Student: The site on this target, a DUF664 domain-containing protein from Kribbella, has a single cysteine, set in a loop. How does a nanobody fit around it?

Target: MELTGSDFDRIRREHLRGVRRHDFALLWLAAEQRADALKARRREDSYLAGVVSTCRWIANAGVTFDEPIDGRHGESARSPIGCRSSSAIEELIESEASEAERLSARGWDPPGMPGYVAGVTATFAWTWRRSHRPPIEVSGLLAG

Starting nanobody: EVQLVESGGGLVQAGGSLRLSCVASGINANTDFMAWYRQPPGNERDWVATIFQEYTAYADSVKGRFTVSRDNAKNTLYLQMNSLEPEDTATYYCWDYLNDIWGQGTLVTVSS

Tutor: The structures and outcomes here are all computed predictions, not measured results. The nanobody spans the target's Cys83 loop, a proline-rich loop from Trp108 to Met113, and a helix carrying Ala49 to Arg56. Numbering is sequential, not an antibody scheme. Mutations are always in the binder, and each mutant is compared with the baseline, the best design so far.

Student: Take Thr50 to Met and Tyr55 to Leu, in CDR2. Thr50 hydrogen-bonds to the target's Pro111 backbone; Tyr55 lies against its Ala49 and Met113 and bonds to Ser53.

Tutor: The calculation strongly disfavors this mutant. Met50 rests on Pro111 without bonding, and Leu55 only grazes Ala49 and Met113. Losing either hydroxyl could matter.

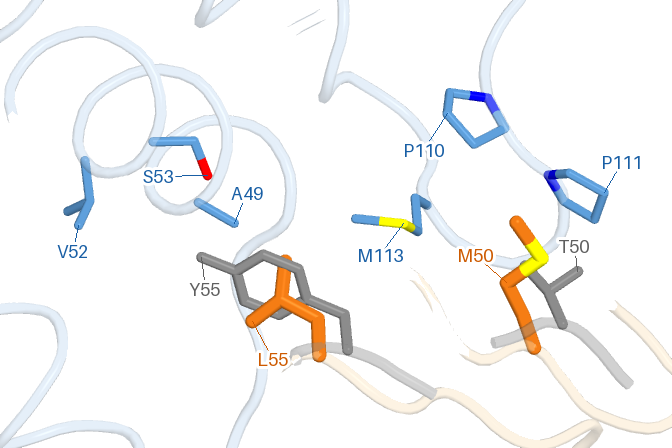
Tyr55 to Leu and Thr50 to Met near the target's Ala49, Ser53 and Pro111, with old side chains gray, new ones orange and target residues blue. Here and below, any dashes link polar atoms that lie close in one sampled model; some don't hold up in repeat predictions, and the text doesn't count them.

Student: What about Asp32 to Arg and Phe33 to Trp in CDR1, with Thr50 to Ser? Asp32 salt-bridges the target's Arg78 and touches Cys83; Phe33 covers its Trp108, Pro110 and Pro111.

Tutor: That comes out behind in the prediction. Ser50 keeps the backbone bond, but Arg32 forfeits the salt bridge. Trp33 reaches the target's Met113 and Tyr116, apparently displacing the binder's Phe52.

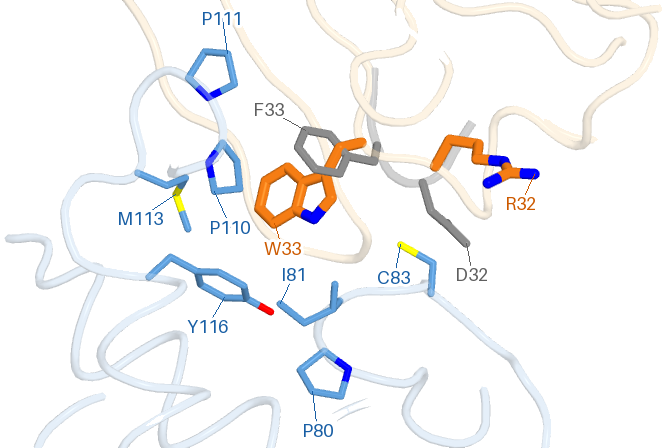
Phe33 to Trp and Asp32 to Arg near the target's Cys83, Pro110 and Met113.

Student: And Thr50 to Tyr with Glu54 to Gly? Thr50 holds the target's Pro111 backbone, and Glu54, also in CDR2, pairs with its Arg56.

Tutor: It falls far behind in the prediction. No reliable pose emerges, so the new contacts are unknown. Tyrosine may be too bulky there, or glycine may loosen CDR2.

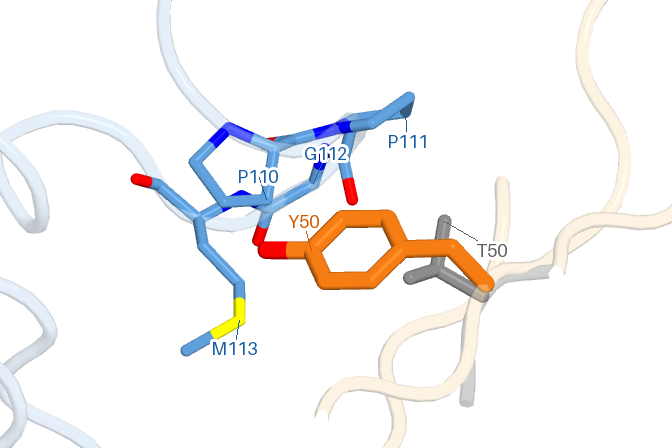
Thr50 to Tyr, laid onto the earlier design's pose, beside the target's Pro110, Pro111 and Gly112.

Student: Suppose Asp32 to Tyr and Tyr55 to Trp, replacing the partners of the target's Arg78 and Ser53?

Tutor: The pair is predicted to boost binding and becomes the baseline. Tyr32 lies against the target's Arg78 and Cys83 and hydrogen-bonds to Glu75. Trp55 keeps tyrosine's contacts and adds the target's Val52. Broader rings plausibly bury more surface while still offering hydrogen bonds, though their shares can't be separated. The binder's Phe33 also moves toward the target's Pro80 and Ile81.

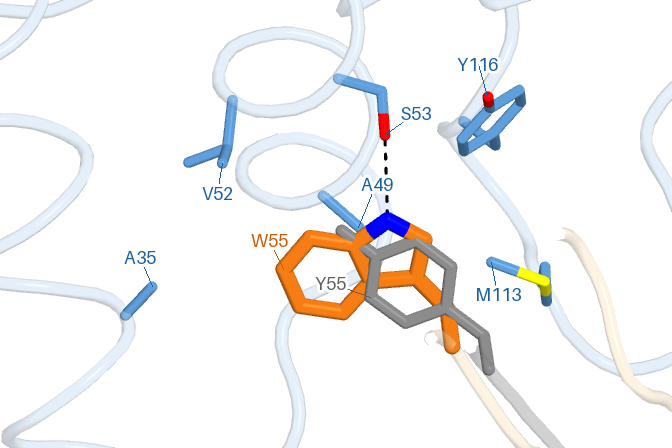
Tyr55 to Trp among the target's Ala49, Val52, Ser53 and Met113.

Student: How about Thr31 to Leu and Trp55 to Tyr? Thr31, in CDR1, has no lasting contact, while Trp55 sits on the target's helix.

Tutor: Predicted binding diminishes sharply. Tyr55 retains the target's Ala49 and Met113 but loses Val52 and the Ser53 bond. Leu31 makes no steady contact, so the smaller ring is the likelier cause, although an indirect effect remains possible.

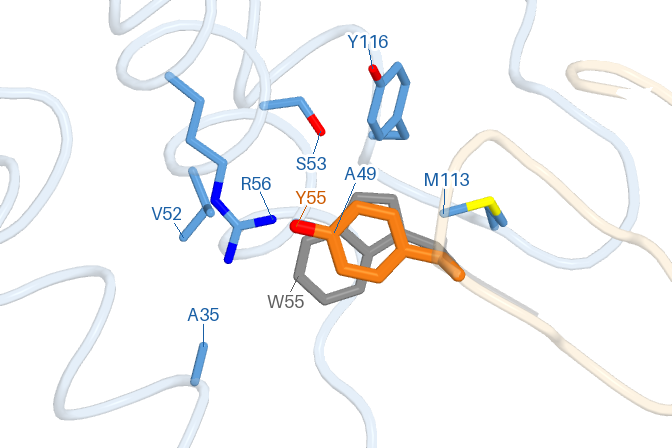
Trp55 to Tyr beside the target's Ala49, Val52 and Ser53.

Student: Consider Glu54 to Arg, Thr56 to Glu and Leu98 to Gln. Glu54 pairs with the target's Arg56, Thr56 brushes its Glu44, and Leu98, in CDR3, rests on its Gly82 and Cys83.

Tutor: The calculation disfavors them. The pose shifts, and Arg54 finds the target's Asp36 but sits near its Lys39 and Arg56, where repulsion may outweigh the new salt bridge. Glu56 remains peripheral, and Gln98 touches only Cys83.

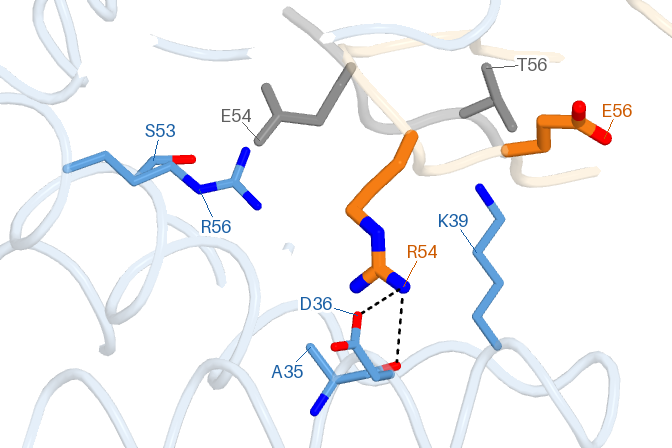
Glu54 to Arg and Thr56 to Glu near the target's Asp36, Lys39 and Arg56.

Student: What of Phe33 to Tyr, Phe52 to Tyr and Trp95 to Val? Phe33 meets the target's Pro80, Ile81 and Cys83; Phe52, in CDR2, its Pro110, Met113 and Tyr116; and Trp95, in CDR3, its Pro111.

Tutor: This mutant comes out well behind in the prediction. Tyr52 adds bonds to the target's Pro80 and Ile81 backbone, but Tyr33 keeps only Cys83 and Val95 loses contact. Rings stack well on proline, so uncovering Pro111 may be costly.

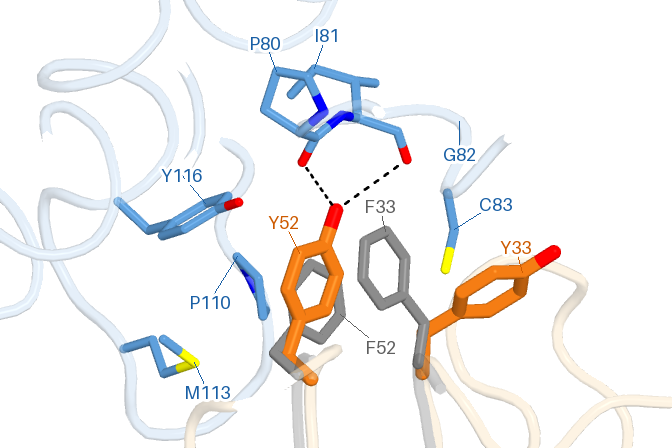
Phe52 to Tyr and Phe33 to Tyr between the target's Pro80, Ile81 and Pro110.

Student: Then Thr50 to Ser, Phe52 to Tyr and Trp55 to Tyr, where the old residues touch the target's Pro111, Pro110 and Val52 respectively?

Tutor: They are heavily disfavored by the calculation. Ser50 keeps its bond, Tyr52 trades the target's Pro110 for a bond to the Pro80 backbone, and Tyr55 again loses Val52 and Ser53. The new bond apparently can't repay the lost packing.

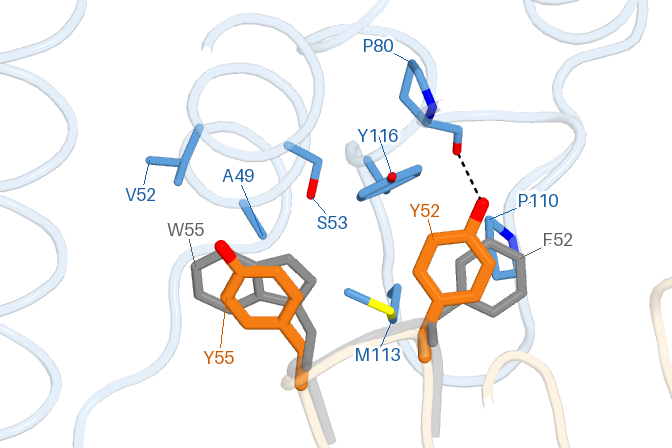
Phe52 to Tyr and Trp55 to Tyr near the target's Val52, Pro80 and Met113.

Student: What happens with Glu54 to Tyr and Leu98 to Tyr, at the contacts with the target's Arg56 and its Gly82 and Cys83?

Tutor: Predicted binding is about unchanged, so the baseline stays. In a shifted pose, Tyr54 meets the target's Val63 and Phe65 and bonds to Glu75. Tyr98 keeps leucine's contacts and bonds to the Ile81 backbone. These gains may offset the missing salt bridge.

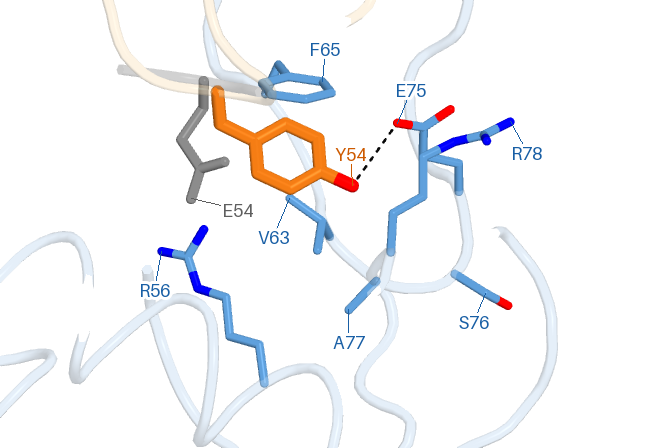
Glu54 to Tyr near the target's Arg56, Val63, Phe65 and Glu75.

Student: And Tyr32 to Arg, Phe33 to Gly and Leu98 to Ser? All the old residues touch the target's Cys83, and Tyr32 also its Glu75 and Arg78.

Tutor: The mutant is predicted to diminish binding. The pose moves and none of the replacements holds a steady contact, probably leaving that loop poorly covered.

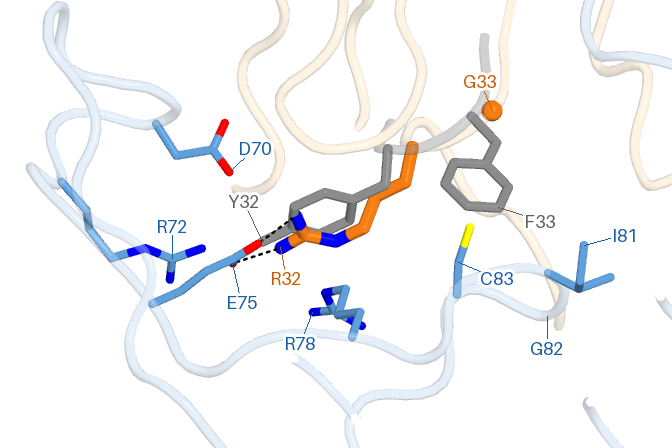
Tyr32 to Arg and Phe33 to Gly near the target's Glu75, Arg78 and Cys83.

Student: Take Tyr32 to Asn, Phe33 to Leu and Thr50 to Asn, changing the rings on the target's Cys83 and the partner of its Pro111.

Tutor: The prediction puts this far behind. The binder shifts; Asn32 scarcely reaches Cys83, and Leu33 turns to the target's Pro110. Asn50 preserves the backbone bond, so lost CDR1 packing is a plausible cause.

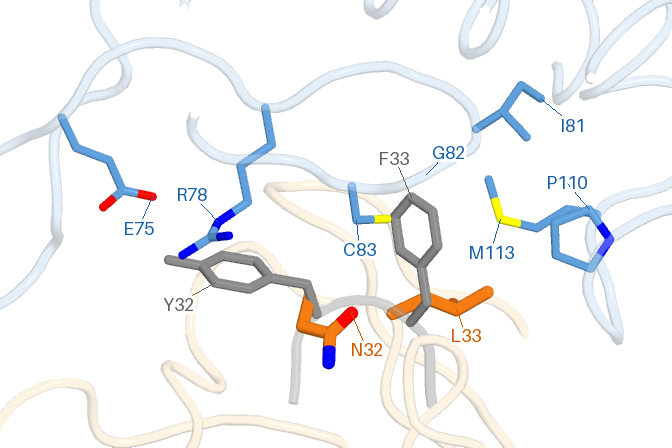
Tyr32 to Asn and Phe33 to Leu near the target's Arg78, Cys83 and Pro110.

Student: What about Tyr32 to Gly and Phe33 to Arg, where the old rings cover the target's Arg78 and Pro80 respectively?

Tutor: These are disfavored by the calculation. With the pose altered, Arg33 bonds to the target's Gly82 backbone and touches Cys83, but Gly32 has no side chain to reach Glu75 or Arg78, which may explain the loss.

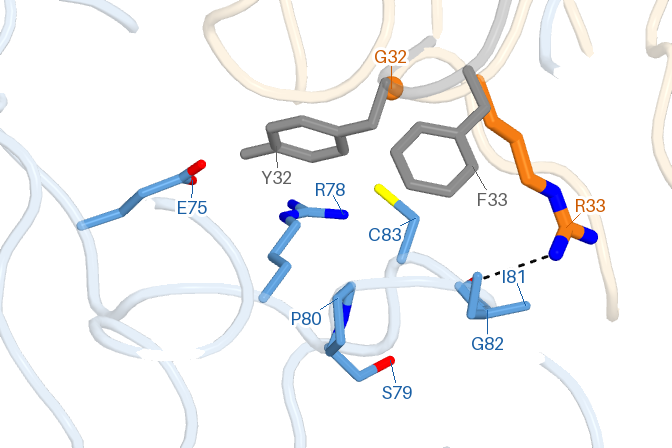
Phe33 to Arg and Tyr32 to Gly near the target's Arg78, Gly82 and Cys83.

Student: Suppose Tyr32 to His, Thr50 to Ser and Leu98 to Phe? The old residues engage the target's Glu75, Pro111 and Cys83 respectively.

Tutor: Binding is predicted to diminish greatly. The pose shifts, His32 loses steady contact, and Phe98 keeps only the target's Gly82, while Ser50 still bonds. A ring alone seems insufficient at position 32; tyrosine's reach may matter.

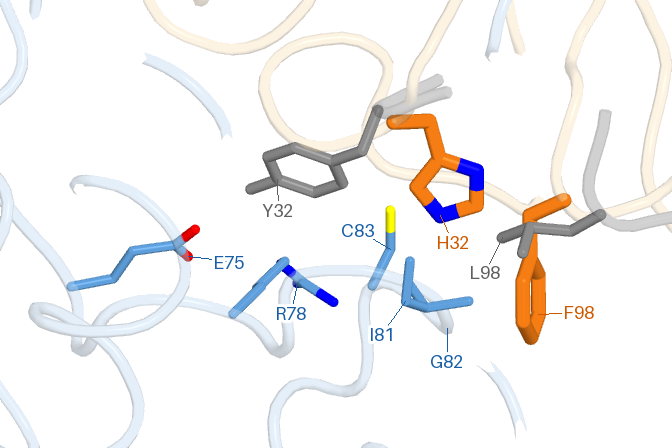
Tyr32 to His and Leu98 to Phe near the target's Glu75, Gly82 and Cys83.

Student: How about Phe33 to Val and Glu54 to Tyr? Phe33 lies on the target's Pro80, Ile81 and Cys83, and Glu54 pairs with its Arg56.

Tutor: The prediction is roughly level, and the baseline stands. Val33 keeps Cys83, while Tyr54 packs against the target's Arg56, Val63 and Phe65. Neither the ring at 33 nor the salt bridge looks indispensable, though gains may mask losses.

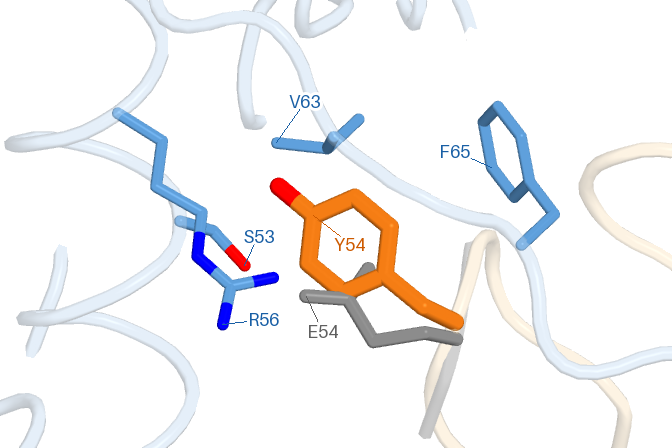
Glu54 to Tyr beside the target's Arg56, Val63 and Phe65.

Student: And Phe52 to Leu, Gln53 to Phe and Leu98 to Asn? Phe52 meets the target's Pro110, Met113 and Tyr116; Gln53, in CDR2, bonds to its Arg78 and Ser79 backbone; Leu98 rests on its Gly82 and Cys83.

Tutor: This mutant comes out ahead in the prediction and becomes the baseline. Leu52 keeps the same partners. Phe53 trades those bonds for packing against the target's Ser53, Arg78, Pro80 and Cys83. Asn98 bonds to the Ile81 and Gly82 backbone. Added burial and polar pairing may both help, even though the binder's Trp55 loses its hydrogen bond, but no mutation can take the credit alone.

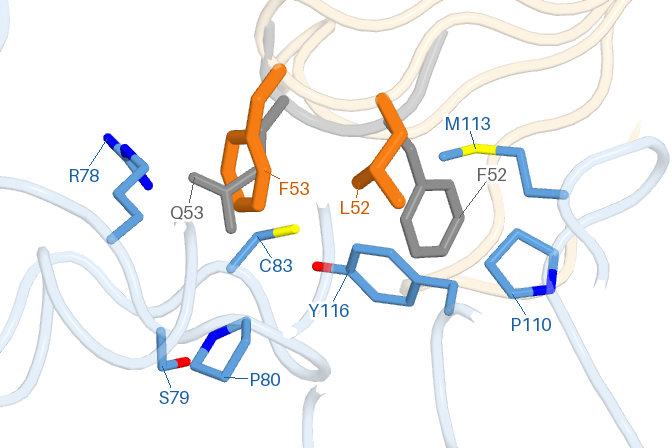
Gln53 to Phe and Phe52 to Leu near the target's Arg78, Pro80, Cys83 and Met113.

Student: Which design is best overall?

Tutor: That one, far ahead of the start in the prediction and with a confidently modelled interface. It carries Tyr32, Leu52, Phe53, Trp55 and Asn98.

Final nanobody: EVQLVESGGGLVQAGGSLRLSCVASGINANTYFMAWYRQPPGNERDWVATILFEWTAYADSVKGRFTVSRDNAKNTLYLQMNSLEPEDTATYYCWDYNNDIWGQGTLVTVSS

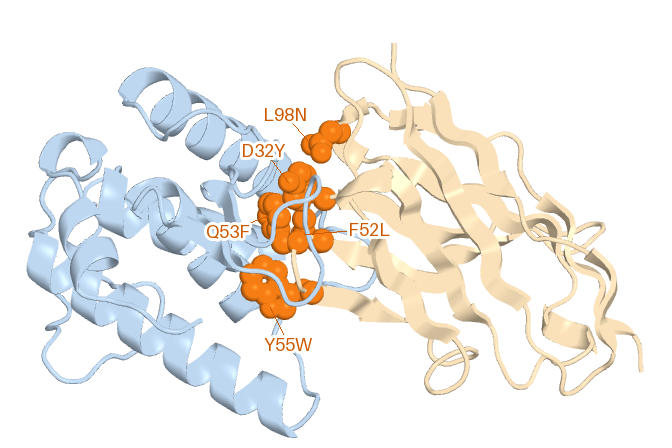
The whole final complex, with the target pale blue, the binder pale orange and side chains that differ from the start as orange spheres.

Student: So what does this target want?

Tutor: The predictions favor broad aromatic packing on the binder's side: tryptophan at 55 against the target's helix, tyrosine at 32 reaching Glu75 and Arg78, and phenylalanine at 53 over Pro80 and Cys83. They favor a nonpolar residue at 52 beside Met113, and asparagine at 98 bonding to exposed loop backbone. The binder's Trp47, Thr50 and Trp95 hold the target's Pro111, and its Phe33 and Tyr97 cover Trp108. Position 54 accepts glutamate or tyrosine.

Since the mutations come in groups, the warnings are tentative: avoid shrinking 55 or 95, replacing Thr50 or Tyr32, adding a hydroxyl at 52, or placing positive charge near the target's Arg56.